Target, the malonate decarboxylase acyl carrier protein from Neisseria sp. 3986: MERFSFSMPAAGTARRHAAAGCVASGDLEILLEPAAGGCLHITVMSSVNGGRARWRALFERALSDRAVPAGRVEIHDFGATPGVVRLRLAQIFTEAGV

Starting antibody Fv: VH: QVQLVQSGAEVKKPGSSVKVSCKASGYTFSRYEYHWVRQAPGQGLEWIGYILATIGEIEYNQNFKDKATITADESTNTAYMELSSLRSEDTAFYFCARGNGFLDYWGQGTTVTVSS VL: DIQLTQSPSSLSASVGDRVTMSCKSSQSLTMFGGKADALAWYQQKPGKAPKLLIYWANRLESGVPSRFSGSGSGTDFTLTISSLQPEDIATYYCHQFSEGNTFGGGTKLEIK

Computed backbone of the complex, before any changes:
């Protein structure tokens, strides 16, 4: 089980809390909680190897055309492929009104 | 109001250990990293490590892996750093600080003095 | 390991002066395709804990006077005080949080 965190500078806000995905093999669970401040703080607990650099790149891509929202994202990854991760990230940010 | 209050000054003999506490209040404890920073007398700041309790992430400066042990207790909103096998060169101010990368609030510091 | 070199190590200036100090990194601190630099600046007054001034290289922390500003990217960063005040006597540290955590050696600022 890998466990790590990283932050991104925020440039915007999220309108609401959001949840995406599920606790299942080949998927992930994402929770987003809006907060005041200048930072998006991401925490990852993953059952597979991928490392902090992989997740940073996934978030960079997912937020490339959106303002990074201030708040927290919690990820529980159960072996999601890059395609599933990209789908769930798009889902969470759309649901949160980012 | 955000506060980080550290335990009081310690005077220790070489070879002993010390555990410094950092009690947080005014916010949700588990949502932040708790960093420890050393400042020897008249010297600059040296990063020791951090803990993020919600996921059990702990990182150490390589130079402190065999010296420092960082822990946290979410039930008391307190972070801890234990220094082992104390030597005279461990004499310093020790700060805790919270952050998410950068360190936005700092404790008042704890003086640890190691003398024969 | 990322090294941070601050210069000058000490600096003396008069009230009202524009003051600049440098922080240079051994590796680029740029992240997220050029959108951010993982560098912070802290002020430490004698006998006190450090206080955050600037984060993400150029963002001013709430409650910090607007005479403070940060600039630079990649490996070269600058802290500027536009009009030095007597209460700005302190040592200033840069801190990288891109990979691991490193502090610079500090710049000690004094009033003439």
């Amino acid at each position: 089980m890998e466990r790590f965190s990283f932050s991104m500078p925020a440039a915007g806000t999220a309108r609401r809390h959001a949840a995406a995905g599920c606790v299942a093999s080949g998927d992930l669970e994402i929770l987003l909680e809006p907060a005041a401040g200048g930072c998006l703080h991401i925490t990852v607990m993953s059952s597979v190897n991928g490392g902090r650099a992989r997740w940073r790149a996934l978030f960079e891509r997912a937020l490339s055309d959106r303002a990074v929202p201030a708040g927290r994202v919690e990820i529980h990854d159960f072996g999601a492929t890059p395609g599933v991760v990209r789908l769930r990230l798009a889902q969470i940010f759309t649901e949160a009104g980012v | 109001q955000v506060q980080l209050v550290q335990s009081g000054a310690e005077v220790k003999k070489p070879g002993s250990s010390v555990k410094v506490s950092c009690k947080a209040s005014g916010y949700t404890f588990s949502r932040y990293e708790y960093h420890w920073v050393r400042q020897a007398p008249g010297q600059g700041l040296e990063w020791i490590g951090y803990i993020l309790a919600t996921i059990g992430e702990i990182e150490y400066n390589q130079n402190f892996k065999d010296k420092a042990t960082i822990t946290a207790d979410e039930s008391t909103n307190t972070a801890y750093m234990e220094l082992s096998s104390l030597r005279s060169e461990d004499t310093a101010f020790y700060f805790c600080a919270r952050g998410n990368g950068f360190l936005d609030y700092w404790g008042q510091g704890t003086t640890v003095t190691v003398s024969s | 390991d990322i090294q941070l070199t601050q210069s000058p190590s000490s600096l003396s200036a008069s009230v009202g002066d524009r003051v600049t100090m440098s922080c240079k990194s051994s590796q680029s601190l740029t992240m997220f395709g050029g959108k951010a630099d993982a560098l912070a600046w802290y002020q430490q007054k004698p006998g006190k804990a450090p206080k955050l001034l600037i984060y993400w290289a150029n963002r001013l922390e709430s409650g910090v006077p607007s005479r403070f500003s940060g600039s630079g990217s990649g490996t070269d960063f600058t802290l500027t005080i536009s009009s030095l005040q007597p209460e700005d006597i302190a040592t200033y540290y840069c801190h990288q949080f891109s990979e691991g955590n490193t502090f610079g050696g500090g710049t000690k600022l004094e009033i003439k």

The site spanned the target's strands, including Arg3 to Pro9, His41 to Met45 and Arg72, and a helical surface bearing Arg52, Arg56 and Glu60. At the start, the heavy chain lay mostly on the strands and reached across to Arg52, while the light chain covered Pro9, Arg56, Glu60 and nearby loops. Numbering runs sequentially along each chain, and residues not labelled heavy or light belong to the target. All structures and binding effects here were computed, and none was measured.

Judged against the starting design, heavy R31P + E57D was predicted to weaken binding. Heavy Pro31 still packed on Arg72 but lost the arginine's salt bridge to the target's Glu33. Heavy Asp57 kept the hydrogen bonds to Ser5 but, being shorter than glutamate, no longer paired with Arg52. Either loss could have been responsible, and the start remained the running best.

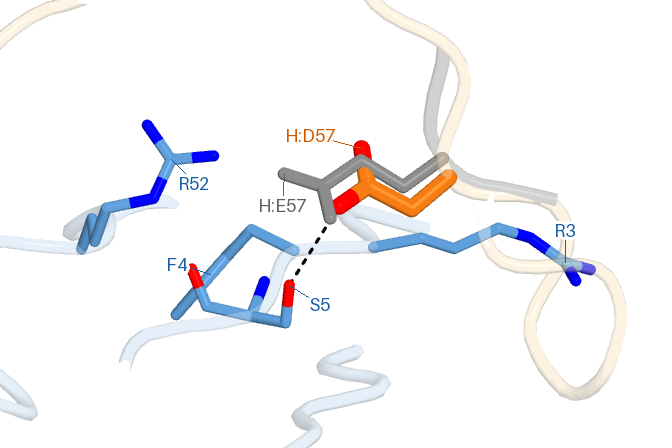
Heavy E57D beside the target's Arg3, Phe4, Ser5 and Arg52, with the old side chain gray, the new one orange and target residues blue. These views use one predicted model apiece and draw its polar contacts as dashes; some don't hold up in repeat predictions, and the text doesn't count them.

Grafting heavy E57W onto the running best greatly loosened its predicted grip, and no reliable pose emerged. Heavy Glu57 had packed on Phe4, hydrogen-bonded to Ser5 and paired with Arg52. A bulky, neutral indole was probably a poor substitute in so polar a spot, and the change was dropped.

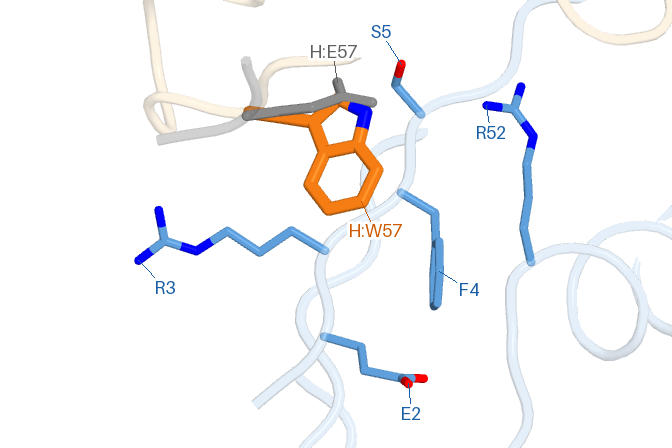
Heavy E57W with the target's Arg3, Phe4, Ser5 and Arg52.

Heavy Y34I came out as affinity-enhancing in the prediction and became the running best. Neither side chain made steady contact with the target. Elsewhere, heavy Arg31 gained a backbone hydrogen bond to Arg72 and heavy Asn100 a hydrogen bond to Ser7, so the effect may have been indirect, through the seating of the loops.

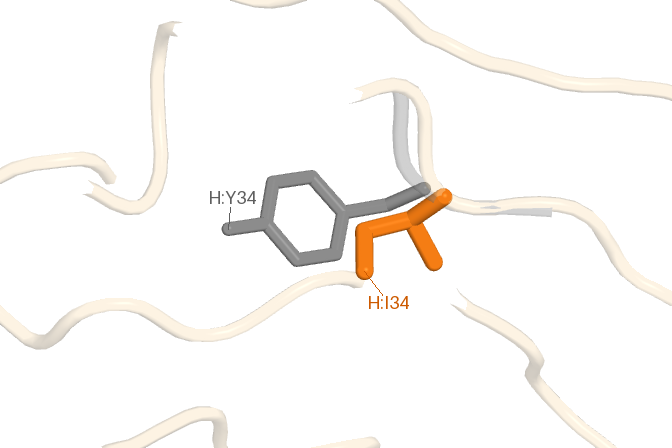
Heavy Y34I, with no target residue near enough to be drawn.

Relative to the running best, light M31L + F32V made a far poorer predicted binder, with no dependable pose, and was discarded. Light Met31 had rested on Arg56, and light Phe32 on Ser7, Met8, Pro9 and Arg56. Valine plausibly could not span the surface the ring had covered, though the leucine may have shared the blame.

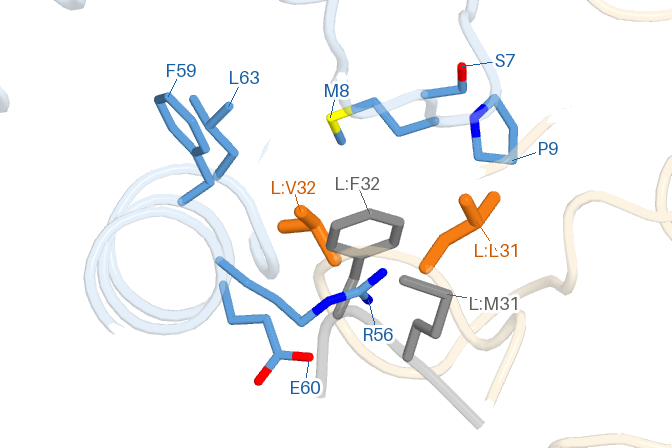
Light M31L + F32V near the target's Ser7, Met8, Pro9, Arg56 and Glu60.

In silico, heavy L52Y + light G33N lowered affinity sharply and was set aside. Where leucine had only grazed Ser5 and Thr43, heavy Tyr52 packed on both and hydrogen-bonded to Arg72. Light Asn33, however, traded the glycine's backbone hydrogen bond to Glu60 for packing on Ser64, and light Phe32 came away from Ser7, Pro9 and Arg56. The disturbed light loop may have outweighed the new contacts.

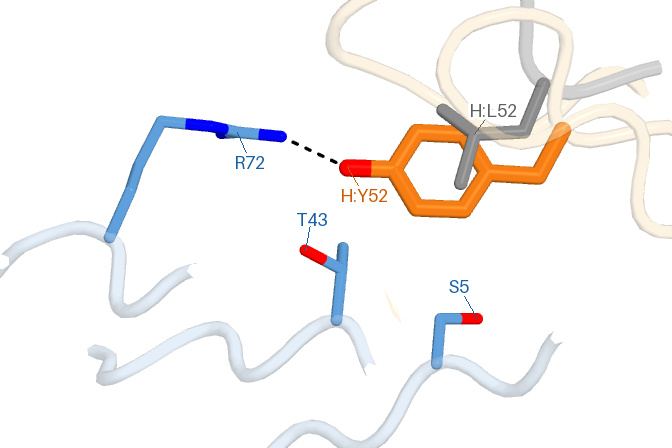
Heavy L52Y with the target's Ser5, Thr43 and Arg72.

Against the running best, heavy N100Q + light A36L gave greatly diminished predicted binding and was not kept. Heavy Asn100 had hydrogen-bonded to Ser7 and packed on His41, while light Ala36 sat against Pro9. Both replacements were larger and may have crowded the interface, but the model settled on no trustworthy pose to show it.

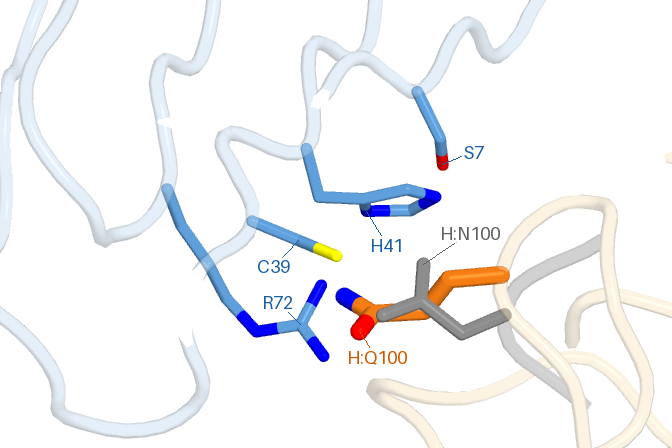
Heavy N100Q among the target's Ser7, Cys39, His41 and Arg72.

Adding heavy E33Q + T54R improved the modelled grip, and both changes were carried forward. Heavy Gln33 hydrogen-bonded to Ser5, which the glutamate in the running best had scarcely reached. Heavy Thr54 had only brushed Thr43, whereas the long, positive arginine formed a salt bridge with Glu74. Either could have contributed, and the gain came despite light Phe32 losing contact with Ser7 and Pro9.

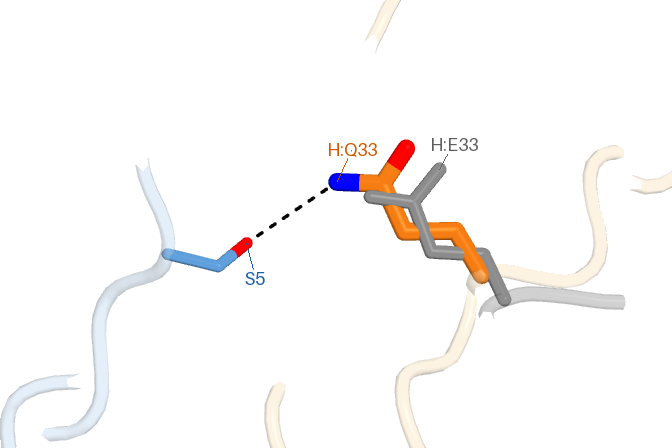
Heavy E33Q beside the target's Ser5.

Heavy R31H + F102I was predicted to enhance affinity and became the running best. Heavy Arg31 had paired with the target's Glu33, but at the price of a positive charge next to Arg72. Histidine gave up the bridge and both packed on and hydrogen-bonded to Arg72, probably with less repulsion. Heavy Ile102 hardly reached Cys39, on which the phenylalanine had packed, and light Phe32 regained Pro9 and Arg56. The credit could not be divided between the changes.

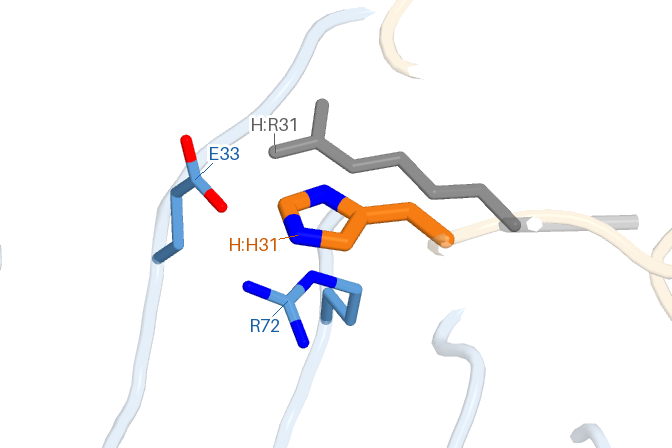
Heavy R31H with the target's Glu33 and Arg72.

Compared with the running best, heavy I55A + light A36Y made a much poorer predicted binder, lacking a credible pose, and was dropped. Heavy Ile55 had packed on Arg3, Phe4, Thr43 and Met45, with a backbone hydrogen bond to Arg3. Alanine would leave much of that patch bare, while tyrosine might not fit where light Ala36 met Pro9.

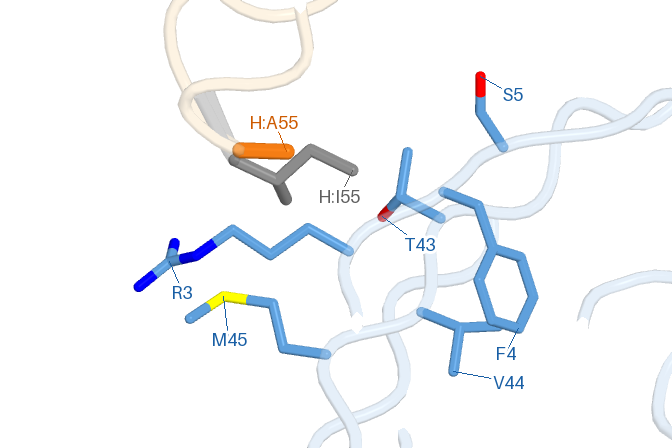
Heavy I55A laid onto the earlier design's pose, with the target's Arg3, Phe4, Thr43 and Met45.

By computation, light Y55I + S98R left affinity about the same, so the running best stood. In the framework, light Ile55 kept the tyrosine's packing on Gly38 but lost Cys39. Light Arg98 lost the serine's backbone hydrogen bond to Arg56 and brought a like charge near it. New hydrogen bonds, from heavy His31 to the target's Glu33 and from light Trp56 to the Gly38 backbone, may have compensated.

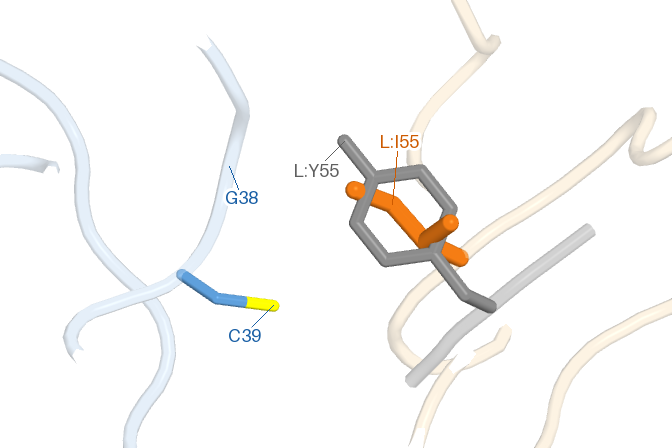
Light Y55I beside the target's Gly38 and Cys39.

Judged against the running best, heavy R54W conferred weaker predicted binding and was rejected. Tryptophan still packed on Glu74 but could not form the salt bridge. Because this change came alone, it suggested that the positive charge at heavy 54 was worth having, even with Arg72 close by.

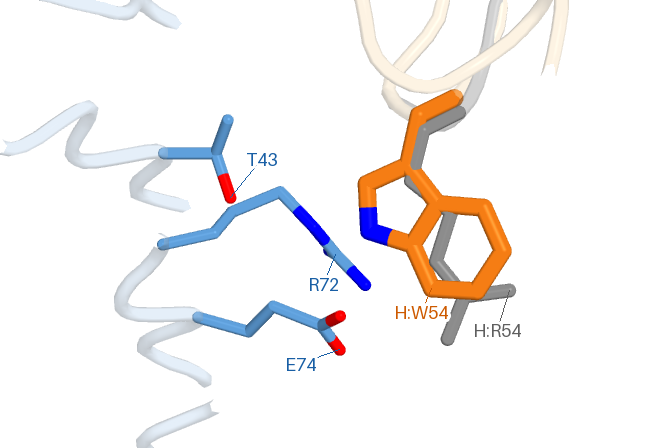
Heavy R54W with the target's Thr43, Arg72 and Glu74.

Introducing heavy H31W + E59D left the predicted grip essentially unchanged, and neither change was adopted. Heavy Trp31 packed on Arg72 without the histidine's hydrogen bond, and heavy Asp59 lost the glutamate's salt bridge to Arg52. Those polar contacts appeared dispensable, unless the larger ring made up for them.

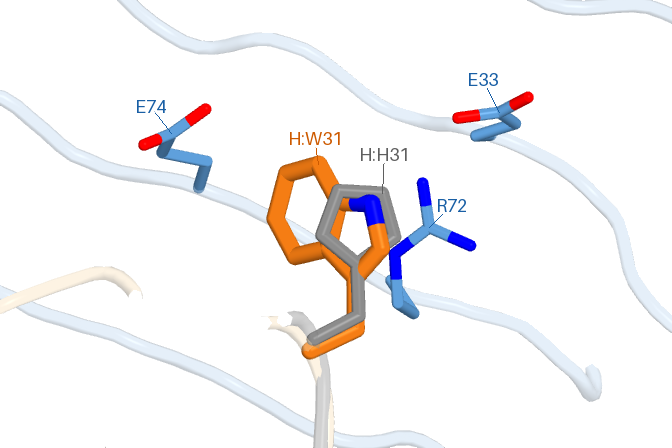
Heavy H31W near the target's Glu33, Arg72 and Glu74.

Heavy H31R + light G33N was computed to be affinity-reducing and was not kept. Heavy Arg31 recovered its bridge to the target's Glu33, but again set like charges together at Arg72 and lost the histidine's hydrogen bond. Light Asn33 retained the backbone hydrogen bond to Glu60. The result fitted a preference for histidine over arginine, although light G33N had also featured in an earlier losing variant.

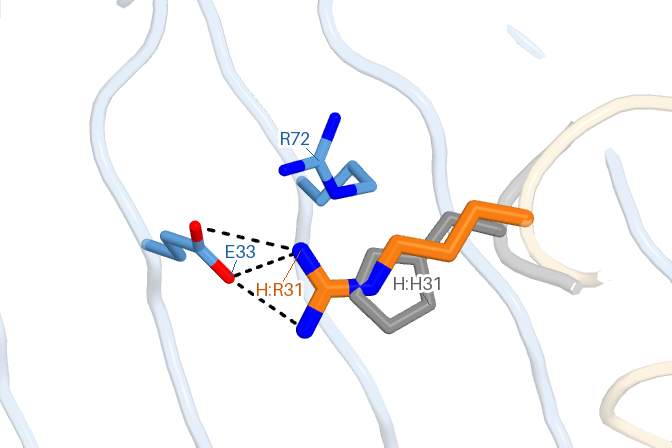
Heavy H31R with the target's Glu33 and Arg72.

Relative to the running best, heavy I55K made a far poorer predicted binder, for which no convincing pose was found, and it was discarded. Lysine put a charge where the branched isoleucine had packed on Phe4, Thr43 and Met45, right beside the positive Arg3. This single change pointed to a need for a nonpolar side chain there.

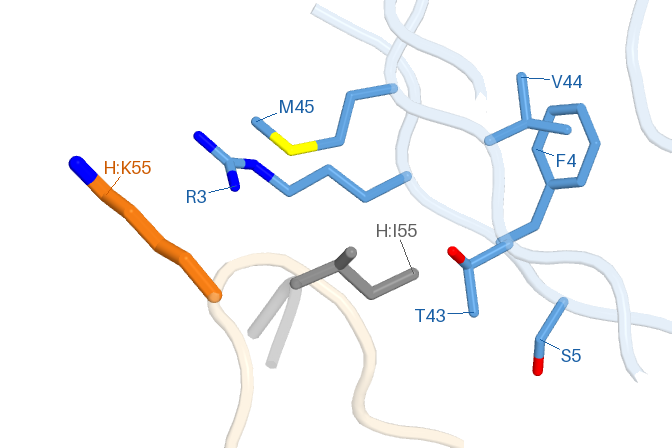
Heavy I55K laid onto the earlier design's pose, with the target's Arg3, Phe4, Thr43 and Met45.

In silico, heavy E57V + light F32H lowered affinity and was dropped. Heavy Val57 packed on Arg3 but lost the glutamate's contacts with Phe4, Ser5 and Arg52. Light His32 left Met8, Pro9 and Arg56 for Ala57, Glu60 and Arg61, hydrogen-bonding to Glu60, while light Met31 slipped off Arg56. The new hold on the helix apparently did not repay those losses.

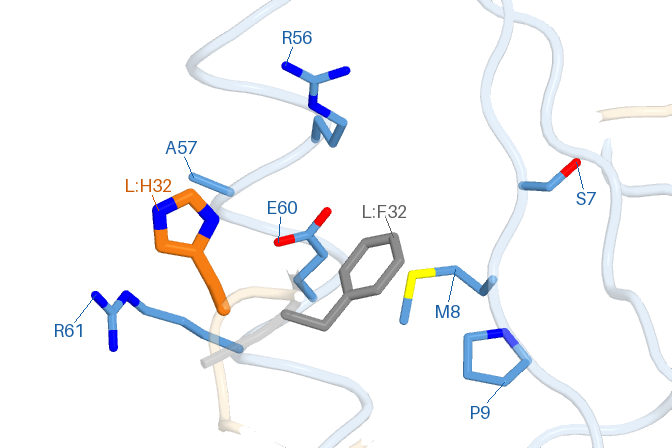
Light F32H among the target's Met8, Pro9, Arg56, Ala57, Glu60 and Arg61.

Measured by prediction against the running best, heavy G101R + I102F greatly diminished binding, gave no reliable pose and was set aside. Heavy Gly101 had lain just at the edge of Ser7, and heavy Ile102 at the edge of Cys39. Phenylalanine had been accommodated at heavy 102 earlier, so a bulky arginine in place of glycine was the likelier cause.

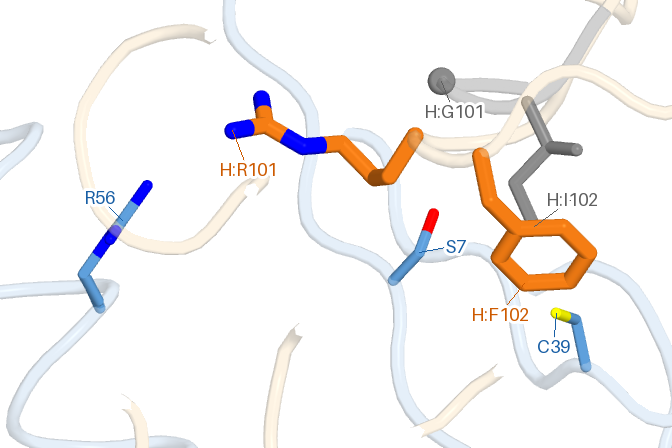
Heavy G101R + I102F near the target's Ser7, Cys39 and Arg56.

Grafting on heavy N100T + light K35Y left the modelled grip much as it was, and the running best stayed. Heavy Thr100 preserved the asparagine's backbone hydrogen bond to Ser7 and its packing on His41. Light Lys35 had hardly touched Ser64, whereas tyrosine packed on Pro9 and Val68 and hydrogen-bonded to the Pro9 backbone. The contacts did not explain why this brought no net gain.

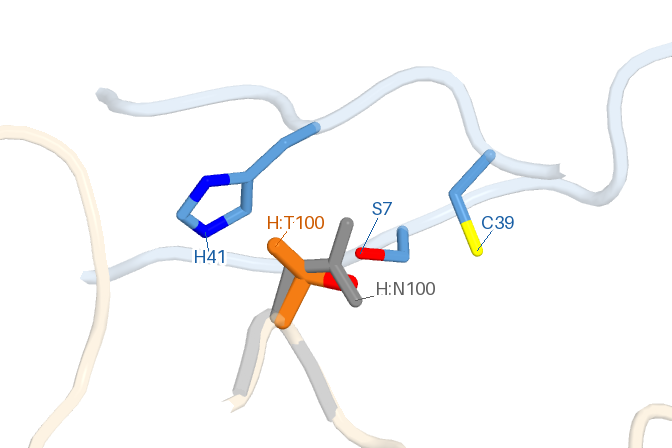
Heavy N100T with the target's Ser7, Cys39 and His41.

Heavy H31N + I55T was predicted to reduce affinity and was not kept. Heavy Asn31 packed on Arg72 but lost the hydrogen bond. Heavy Thr55 retained the backbone hydrogen bond to Arg3 and touched Met45, but no longer packed on Arg3, Phe4 or Thr43. That thinner packing was a plausible cause, in line with the other changes at heavy 55.

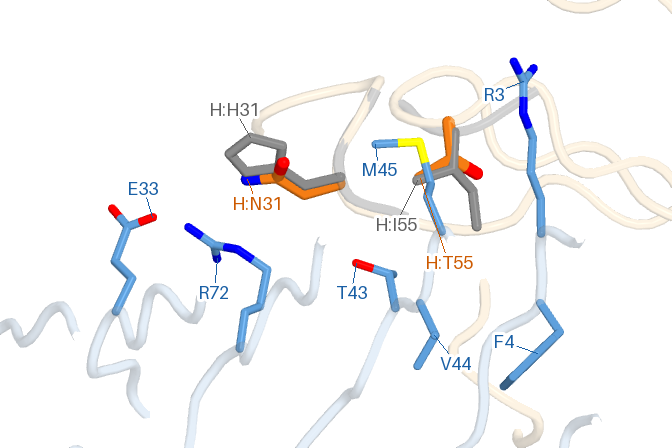
Heavy H31N + I55T with the target's Arg3, Phe4, Glu33, Thr43, Met45 and Arg72.

The best design overall carried heavy R31H + E33Q + Y34I + T54R + F102I with the light chain unchanged. It was predicted to bind far better than the start, and its interface was modelled with confidence.

Final design: VH: QVQLVQSGAEVKKPGSSVKVSCKASGYTFSHYQIHWVRQAPGQGLEWIGYILARIGEIEYNQNFKDKATITADESTNTAYMELSSLRSEDTAFYFCARGNGILDYWGQGTTVTVSS VL: DIQLTQSPSSLSASVGDRVTMSCKSSQSLTMFGGKADALAWYQQKPGKAPKLLIYWANRLESGVPSRFSGSGSGTDFTLTISSLQPEDIATYYCHQFSEGNTFGGGTKLEIK

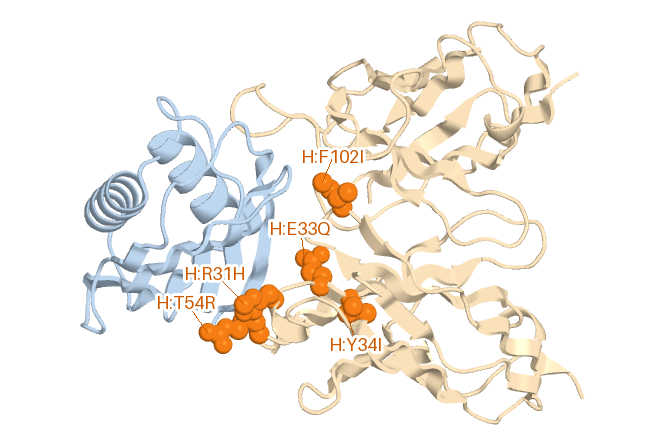
The whole final complex, with the target pale blue, the binder pale orange and the side chains that differ from the start as orange spheres.

On this target, the predictions favored a branched, nonpolar isoleucine at heavy 55 on the patch of Arg3, Phe4, Thr43 and Met45, a glutamate at heavy 57 long enough to engage both Ser5 and Arg52, and an arginine at heavy 54 to pair with Glu74. Isoleucine at heavy 34 helped without touching the target. From combined changes, and so less certainly, they favored a histidine or similar ring at heavy 31 against Arg72, glutamine at heavy 33 facing Ser5, a compact polar residue at heavy 100 by Ser7 and His41, and phenylalanine at light 32 across Met8, Pro9 and Arg56.

They argued against small or charged side chains at heavy 55 and against giving up the charged residues at heavy 54 and 57. Variants that enlarged heavy Leu52, heavy Gly101, light Gly33 or light Ala36 also fared poorly, though always alongside another change, and added contacts alone did not guarantee stronger predicted binding.